Shaping a nanobody against a Nocardia SMI1/KNR4 family protein

The target is an SMI1/KNR4 family protein from Nocardia, possibly a single domain of it: MSRESADARQDELFRLIWDAMVEAAPPDWLRLDLMYMSVGDATELTLWGAWHEPELRSLDVPEPVELALQELRSTMYKPGEGTWFAARFYLTAPRQEFVIFDFDNDPAFENPIDPSEWRRDIALYPRDPQFVQKWLRELLT

The starting binder is a nanobody (VHH) of 113 residues: QVQLQESGGGLVQPGGSLRLSCAASGTRRGLLYAGWYRQAPGKERELVASIFGIGPTYYAESVEGRFTISRDNVKNTLYLQMNSLKPEDTAMYYCRDIQRDSWGQGTQVTVSS

Computed backbone of the complex, before any changes:
Amino acid sequence: MSRESADARQDELFRLIWDAMVEAAPPDWLRLDLMYMSVGDATELTLWGAWHEPELRSLDVPEPVELALQELRSTMYKPGEGTWFAARFYLTAPRQEFVIFDFDNDPAFENPIDPSEWRRDIALYPRDPQFVQKWLRELLT
Amino acid sequence: QVQLQESGGGLVQPGGSLRLSCAASGTRRGLLYAGWYRQAPGKERELVASIFGIGPTYYAESVEGRFTISRDNVKNTLYLQMNSLKPEDTAMYYCRDIQRDSWGQGTQVTVSS
Repeated sequence: MSRESADARQDELFRLIWDAMVEAAPPDWLRLDLMYMSVGDATELTLWGAWHEPELRSLDVPEPVELALQELRSTMYKPGEGTWFAARFYLTAPRQEFVIFDFDNDPAFENPIDPSEWRRDIALYPRDPQFVQKWLRELLT
Repeated sequence: QVQLQESGGGLVQPGGSLRLSCAASGTRRGLLYAGWYRQAPGKERELVASIFGIGPTYYAESVEGRFTISRDNVKNTLYLQMNSLKPEDTAMYYCRDIQRDSWGQGTQVTVSS
């Protein structure tokens, strides 16, 4: 670590997540889709795989993946601007990697979460008023 | 519970086009893995096209190059664009939320001269 930048740690976390997704999937997958949402202590995390269509399977997410996602979320915090609420990791065979982070939109947890989770999250990752969207402001009040 | 409603079916001549829509409600995250299925009289329901995450994952050989599945995340709507329609495409078309295993009621497509 002493010879590596902070960017190197993020690269390491990305590698851990991608590699673990592949390792979790039985062979011959065509596409893997990991979705993670985090606000305060509330999380939703899924991993789905598709094989020779139309086969679809829900896969168990290895524990190191959620820990890596939690760390990645904290490293991507920008003071006054916040961090992302949702991340989507896509793998297309053989190894095309694509990730999306959503900093601004309501992550729309499938199970509604306690408003206190939003207040807790904003206390950990503060946002200046111009980075607080109307939907988020409504949740905080 | 996710509710799906198809529309856009109808009667069309061979070579014509139709666009099917499937509006999803009752979900905060929308349709993550979804597909169009069809069932002709006396036949089993078959997968026509599916979309997973970023883009399409499957097309049946009989429709490849003619049909396009797509999704509008703002409208929470799944589409099937059907071009160069053939009499063999005549069927009831169903939208399915594959992740949640929920089905729409279907929309009829009839391709006839």

The site combines strands and loops of the target. The strands present aromatic and greasy side chains, including Met35, Met37, Trp48, Tyr90, Phe98 and Ile100, alongside charged Arg31, Asp33, Glu44 and Arg88. One loop runs from Trp51 to Leu56, and another, rather acidic, from Asp106 to Glu110. Residues are numbered sequentially along each chain, with no antibody numbering scheme.

Each trial makes one mutation in the incumbent, the best design so far. Every structure, and every verdict on whether binding rises, falls or holds, comes from computation rather than measurement.

Trial 1. What Tyr58Asn in CDR2 is predicted to do to binding, relative to the starting design, is improve it. Tyr58 has no steady contact with the target. Asn58 hydrogen bonds to the backbone of the target's Trp51, His52 and Glu53 and rests against its Pro54. A short amide can both donate and accept hydrogen bonds, which probably suits the exposed backbone of this loop. The binder's Ser50 and Leu47 also pick up contacts with the loop, while its Arg29 loses touch with the target's Met35. Asn58 is carried forward.

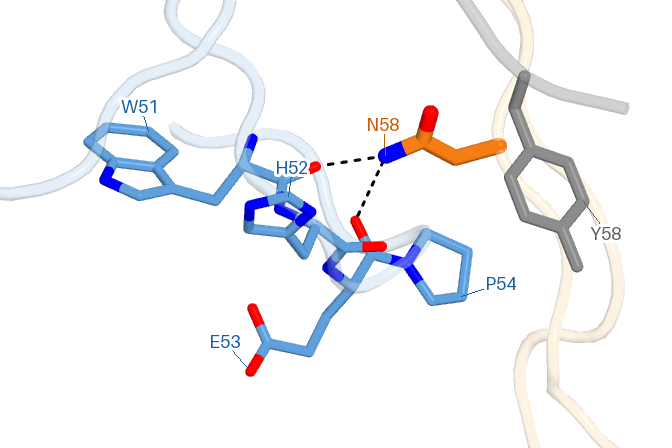
Tyr58Asn beside the target's Trp51, His52, Glu53 and Pro54, with the old side chain in gray, the new one in orange and target residues in blue. Here and below, any dashes link polar atoms that lie close in one sampled model; a bond that most other predictions lack is treated as absent in the text.

Trial 2. Let's talk about Phe52Leu, also in CDR2. It is predicted to hurt binding badly. Phe52 sits in the middle of the site, against target residues that include Arg31, Asp33, Trp48, Ala50, Leu56 and Tyr90. With leucine there, no reliable bound arrangement emerges, so there are no new contacts to compare. Leucine is hydrophobic too, which suggests that the size and flat face of the ring are what count. Phe52 stays.

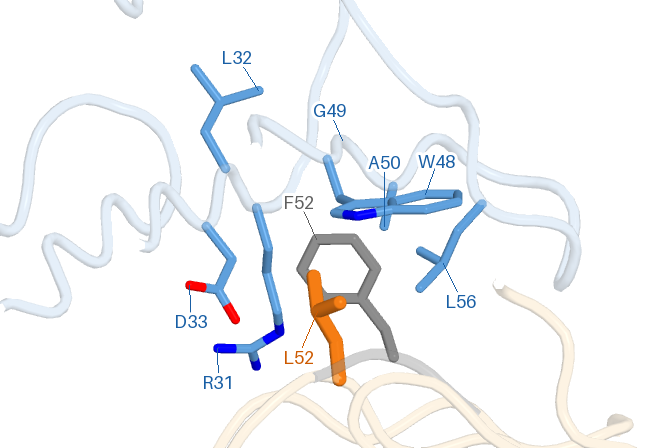
Phe52Leu with the target's Arg31, Leu32, Asp33, Trp48, Gly49, Ala50 and Leu56.

Trial 3. In this model, Arg28Val in CDR1 appears to leave the binder far worse at binding the target. Arg28 forms a salt bridge with the target's Asp106, lies against Ala108 and hydrogen bonds to the backbone of Phe109, while its own backbone bonds to Glu110. The valine variant cannot be placed on the target with confidence. Valine has neither the reach nor the charge of arginine, and the likely cost is a grip on the acidic loop. Arg28 is kept.

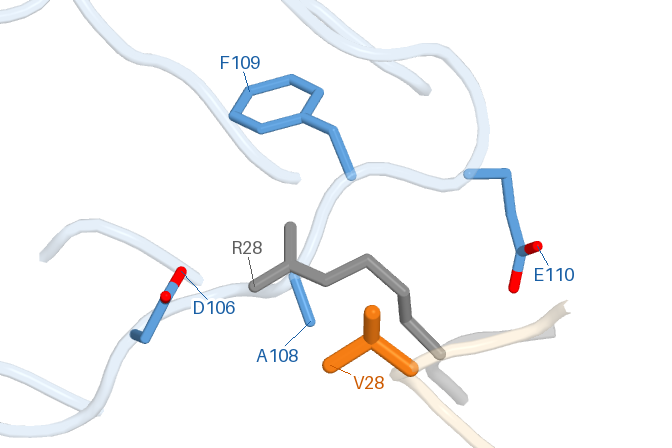
Arg28Val with the target's Asp106, Ala108, Phe109 and Glu110.

Trial 4. In simulations of the complex, the Ile54Asp variant is predicted to bind less favorably than the incumbent. Ile54, in CDR2, leans on the target's Arg88 and Tyr90. Asp54 keeps only the Tyr90 contact and forms no salt bridge with Arg88. The binder's Leu47 and Ser50 also lose the contacts they gained in the first trial. An unpaired carboxylate is costly to take out of water, so this patch seems to prefer a nonpolar partner. The mutation is dropped.

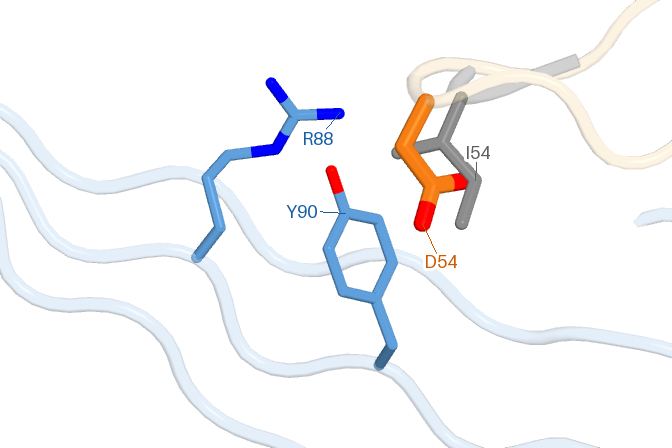
Ile54Asp with the target's Arg88 and Tyr90.

Trial 5. The predicted effect of Ile98Phe, in CDR3, is to improve binding over the incumbent. Ile98 touches the target's Trp48 and Leu56. The binder's new Phe98 keeps both and extends to Glu55, and the binder's Arg96 gains a salt bridge with that same glutamate. A broad ring plausibly covers the tryptophan and leucine better than a branched chain does, and the new charge pair may add to the gain. Phe98 joins Asn58 in the incumbent.

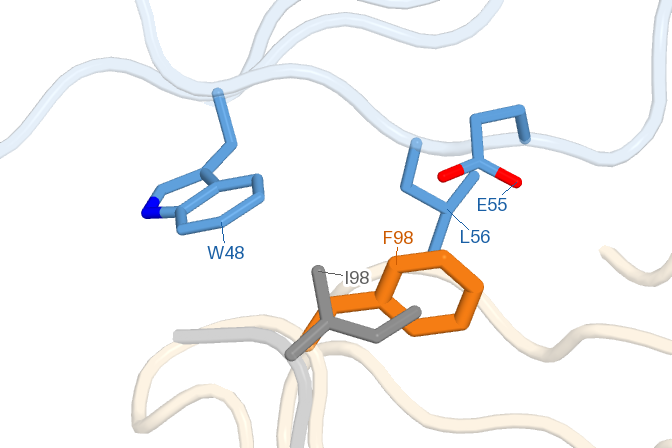
Ile98Phe with the target's Trp48, Glu55 and Leu56.

Trial 6. Let's talk about Ile54Phe, back in CDR2. It is expected to help binding. In the current complex, Ile54 contacts the target's Arg88, Tyr90 and Phe98. Phenylalanine holds all of these and also reaches the target's Ile100. Taken with the aspartate result, this points to a largely hydrophobic patch with room for a bigger side chain, where a ring can meet aromatic neighbors and lie along the arginine. Phe54 is carried forward.

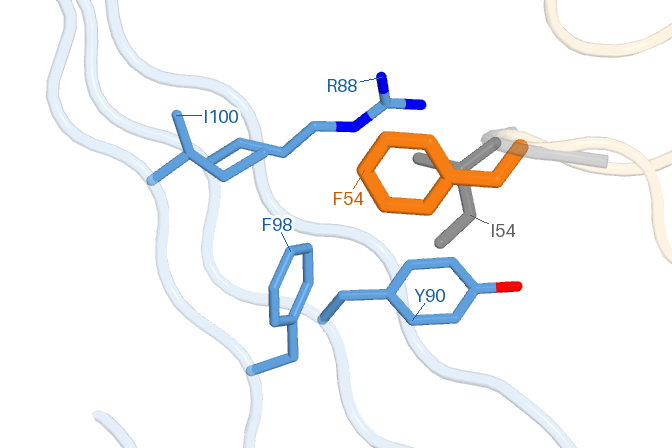
Ile54Phe with the target's Arg88, Tyr90, Phe98 and Ile100.

Trial 7. In this model, Arg29Ser in CDR1 appears to leave the binder much worse at binding the target. Arg29 lies against the target's Met37 and Glu110, forms a salt bridge with Glu44 and hydrogen bonds to the backbone of Ala108. Serine manages only a hydrogen bond to Glu110. Arginine seems to do double duty here, its long stem covering methionine while its charged tip ties strand to loop, and a small hydroxyl cannot replace that. Arg29 remains.

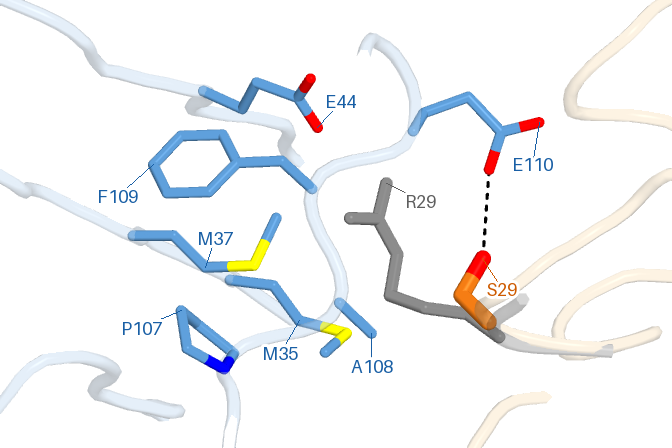
Arg29Ser with the target's Met35, Met37, Glu44 and the loop from Pro107 to Glu110.

Trial 8. In the simulated complex, the Tyr33Met variant is predicted to bind far less favorably than the incumbent. The binder's Tyr33, in CDR1, sits against the target's Asp33 and Trp48 and hydrogen bonds to the aspartate. Methionine still touches both and adds the target's Leu56, and the binder's Arg29 regains contact with Met35, but the hydrogen bond is gone. Extra packing apparently cannot make up for losing a rigid ring and a polar partner for the aspartate. Tyr33 stays.

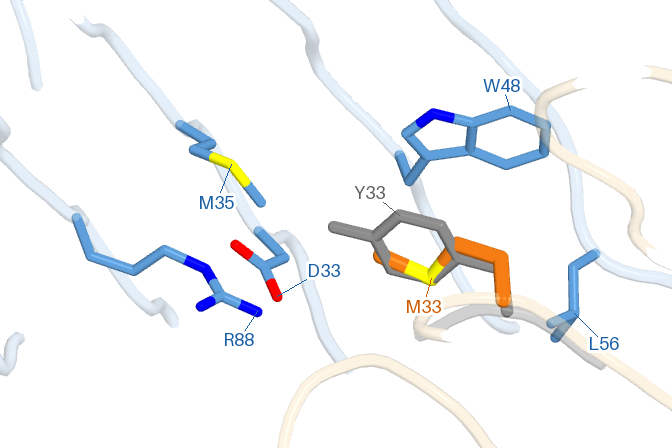
Tyr33Met with the target's Asp33, Met35, Trp48, Leu56 and Arg88.

Trial 9. What Phe98Val in CDR3 is predicted to do to binding is reduce it sharply. Valine touches the target's Trp48 and Leu56, just as phenylalanine does in this comparison, so its own partners say little. Elsewhere, the binder's Arg96 loses its salt bridge with Glu55, and Ser50 no longer rests on the target's Pro54. As isoleucine also trails phenylalanine, a reasonable inference is that smaller branched side chains underfill this spot and support the neighboring contacts less well. The binder keeps Phe98.

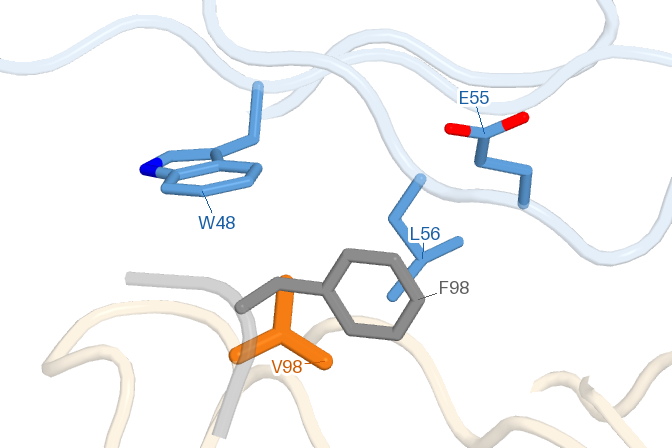
Phe98Val with the target's Trp48, Glu55 and Leu56.

Trial 10. Let's talk about Leu32Tyr in CDR1. It is predicted to hurt binding. The binder's Leu32 rests on the target's Met35, and tyrosine keeps that contact while adding Arg88. The contacts do not explain the decline, though a wide, rigid ring may fit awkwardly here. Leu32 is retained.

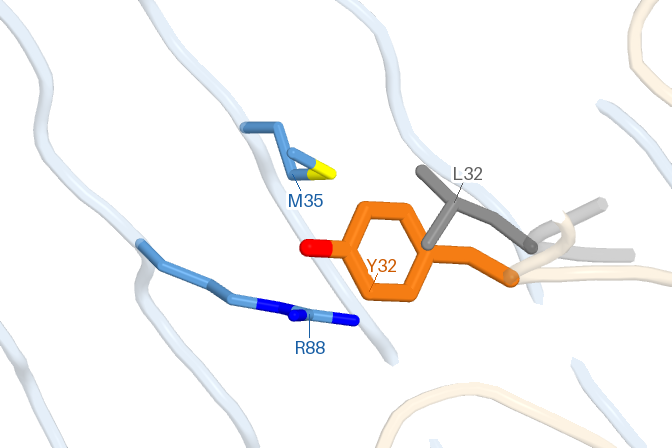
Leu32Tyr with the target's Met35 and Arg88.

Trial 11. In this model, Pro56Glu in CDR2 appears to leave the binder better at binding the target. Pro56 touches only the target's Arg31. Glu56 keeps that contact, lies against Tyr90 and hydrogen bonds to it. Proline has no side-chain group that can accept a hydrogen bond, so the carboxylate probably supplies something that was missing, and a positive neighbor should make its charge welcome. Glu56 is carried forward, alongside Asn58, Phe54 and Phe98.

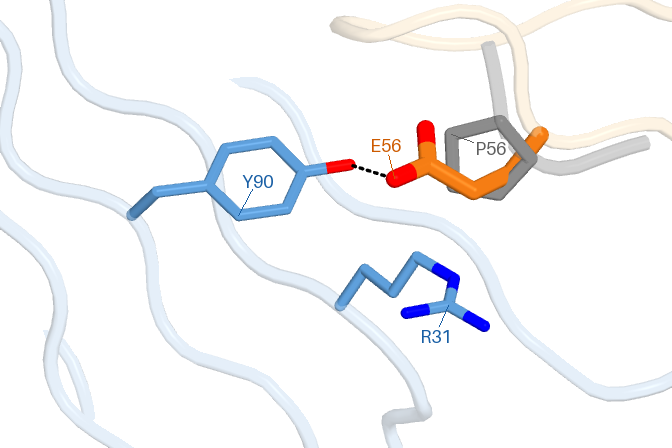
Pro56Glu with the target's Arg31 and Tyr90.

Trial 12. In simulations, the Phe98Tyr variant is expected to bind about as favorably as the incumbent. Tyrosine keeps the CDR3 contacts with the target's Trp48 and Leu56 and adds Glu55. Meanwhile the binder's Ser50 loses its packing against Pro54, and Gln99 comes away from Trp48. The ring seems to do the useful work, with no net benefit from the hydroxyl. The incumbent is unchanged.

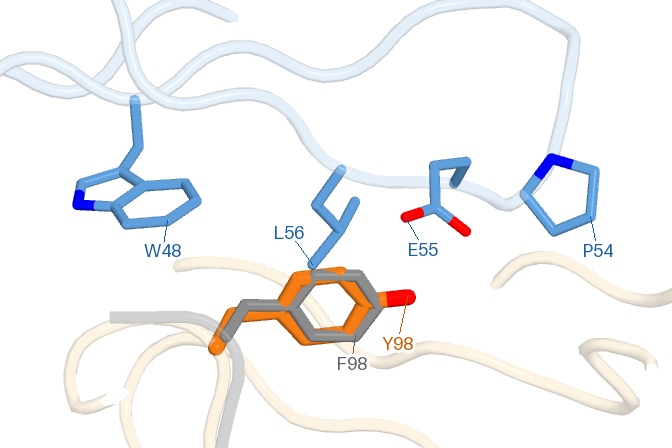
Phe98Tyr with the target's Trp48, Pro54, Glu55 and Leu56.

Trial 13. What Glu56Asp in CDR2 is expected to do to binding is essentially nothing. The shorter aspartate keeps the contact with the target's Arg31 and the hydrogen bond to Tyr90. It gives up packing against Tyr90 and gains a salt bridge with Arg31. These changes may roughly cancel, which suggests that having a carboxylate matters more than its exact reach. Glu56 stays.

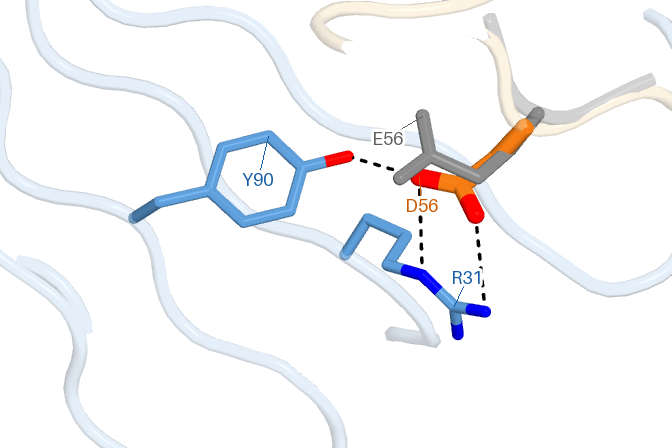
Glu56Asp with the target's Arg31 and Tyr90.

Trial 14. Let's talk about Phe98Trp in CDR3. It makes no appreciable difference to predicted binding. Tryptophan covers the target's Trp48 and Leu56 as phenylalanine does, and also touches Glu55 and hydrogen bonds to it and to the backbone of Leu56. Such bonds may only replace those the groups would make with water. With all three aromatics level and ahead of isoleucine and valine, the requirement looks like a ring of some kind. The binder's Phe98 remains.

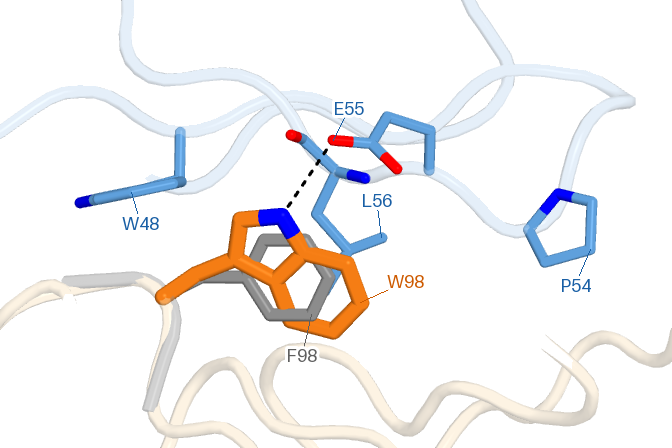
Phe98Trp with the target's Trp48, Pro54, Glu55 and Leu56.

Trial 15. In this model, Gly53Asp in CDR2 appears to leave the binder far worse at binding the target. Gly53 only grazes the target's Asp33, Arg88 and Tyr90. Aspartate forms a salt bridge with Arg88, but the surrounding interface shifts. The binder's Tyr33 trades Trp48 for Leu56, Leu47 leaves Glu55, and Ser50 loses its hydrogen bond to the backbone of Pro54, which the binder's Phe52 and Phe98 now touch. There may be too little room for a side chain, or the target's nearby Asp33 may repel another acid. Gly53 is kept.

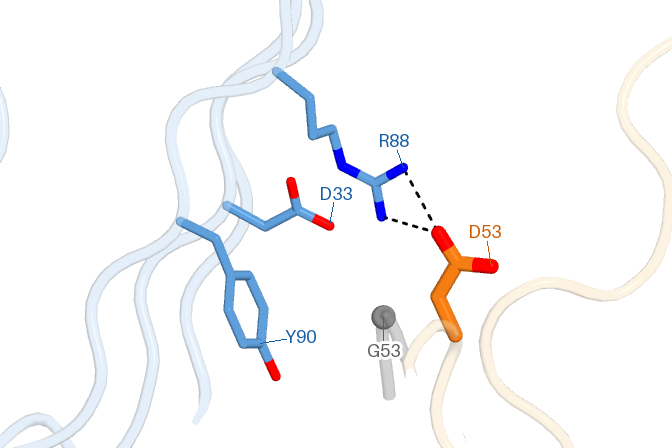
Gly53Asp with the target's Asp33, Arg88 and Tyr90.

Trial 16. In the simulated complex, the Leu32Arg variant is predicted to bind about as favorably as the incumbent. Arginine preserves this CDR1 position's contact with the target's Met35, although it brings a positive charge close to Arg88. Its flexible stem can presumably stand in for leucine and adjust in a way that tyrosine's ring cannot. With no gain, Leu32 stays.

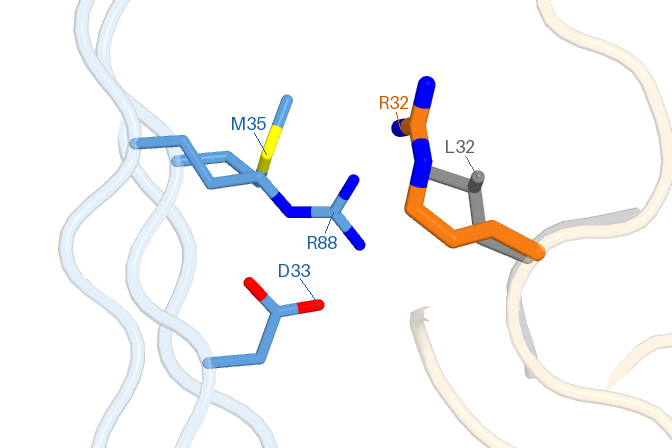
Leu32Arg with the target's Asp33, Met35 and Arg88.

The best design overall is the incumbent from trial 11, carrying Ile54Phe + Pro56Glu + Tyr58Asn + Ile98Phe. It is predicted to bind far better than the starting nanobody, and its interface is modelled with confidence.

Its sequence is: QVQLQESGGGLVQPGGSLRLSCAASGTRRGLLYAGWYRQAPGKERELVASIFGFGETNYAESVEGRFTISRDNVKNTLYLQMNSLKPEDTAMYYCRDFQRDSWGQGTQVTVSS

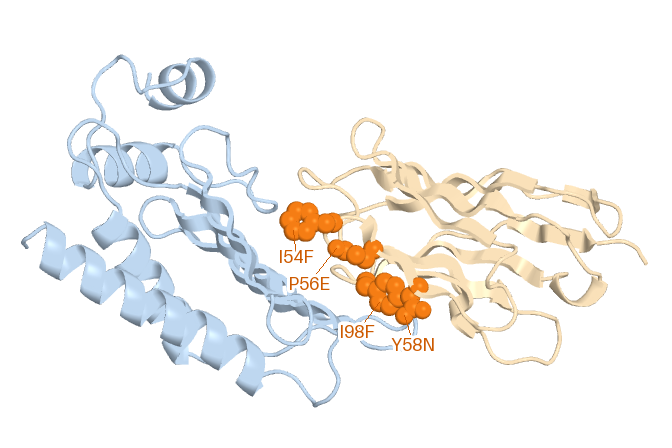
The final complex, with the target in pale blue, the binder in pale orange and the side chains that differ from the start as orange spheres.

So what does this target want? The predictions favor aromatic side chains over its strands. The binder's Phe52 occupies the center, its Tyr33 meets the target's Trp48 and Asp33, and its Phe54 covers the patch formed by the target's Arg88, Tyr90, Phe98 and Ile100. At binder position 98, phenylalanine, tyrosine and tryptophan serve about equally against the target's Trp48 and Leu56.

Around those rings, the predictions favor well-matched polar groups. Arginines at binder positions 28 and 29 hold the acidic loop and Glu44, asparagine at 58 bonds to the backbone of the target's Trp51 to Glu53, and either acid at 56 suits the target's Arg31 and Tyr90. The binder's Arg96 and Arg100 pair with Glu55 and Glu110, though neither is tested by mutation.

The changes to avoid, on these predictions, are swapping the rings at binder positions 33, 52 or 98 for aliphatic side chains, shortening the arginines at 28 and 29, and putting aspartate at 53 or 54. Position 53 is best left as glycine, and position 32 takes leucine or arginine more readily than tyrosine. An added contact, even a salt bridge, is no guarantee of better predicted binding, especially when the neighboring contacts shift around it.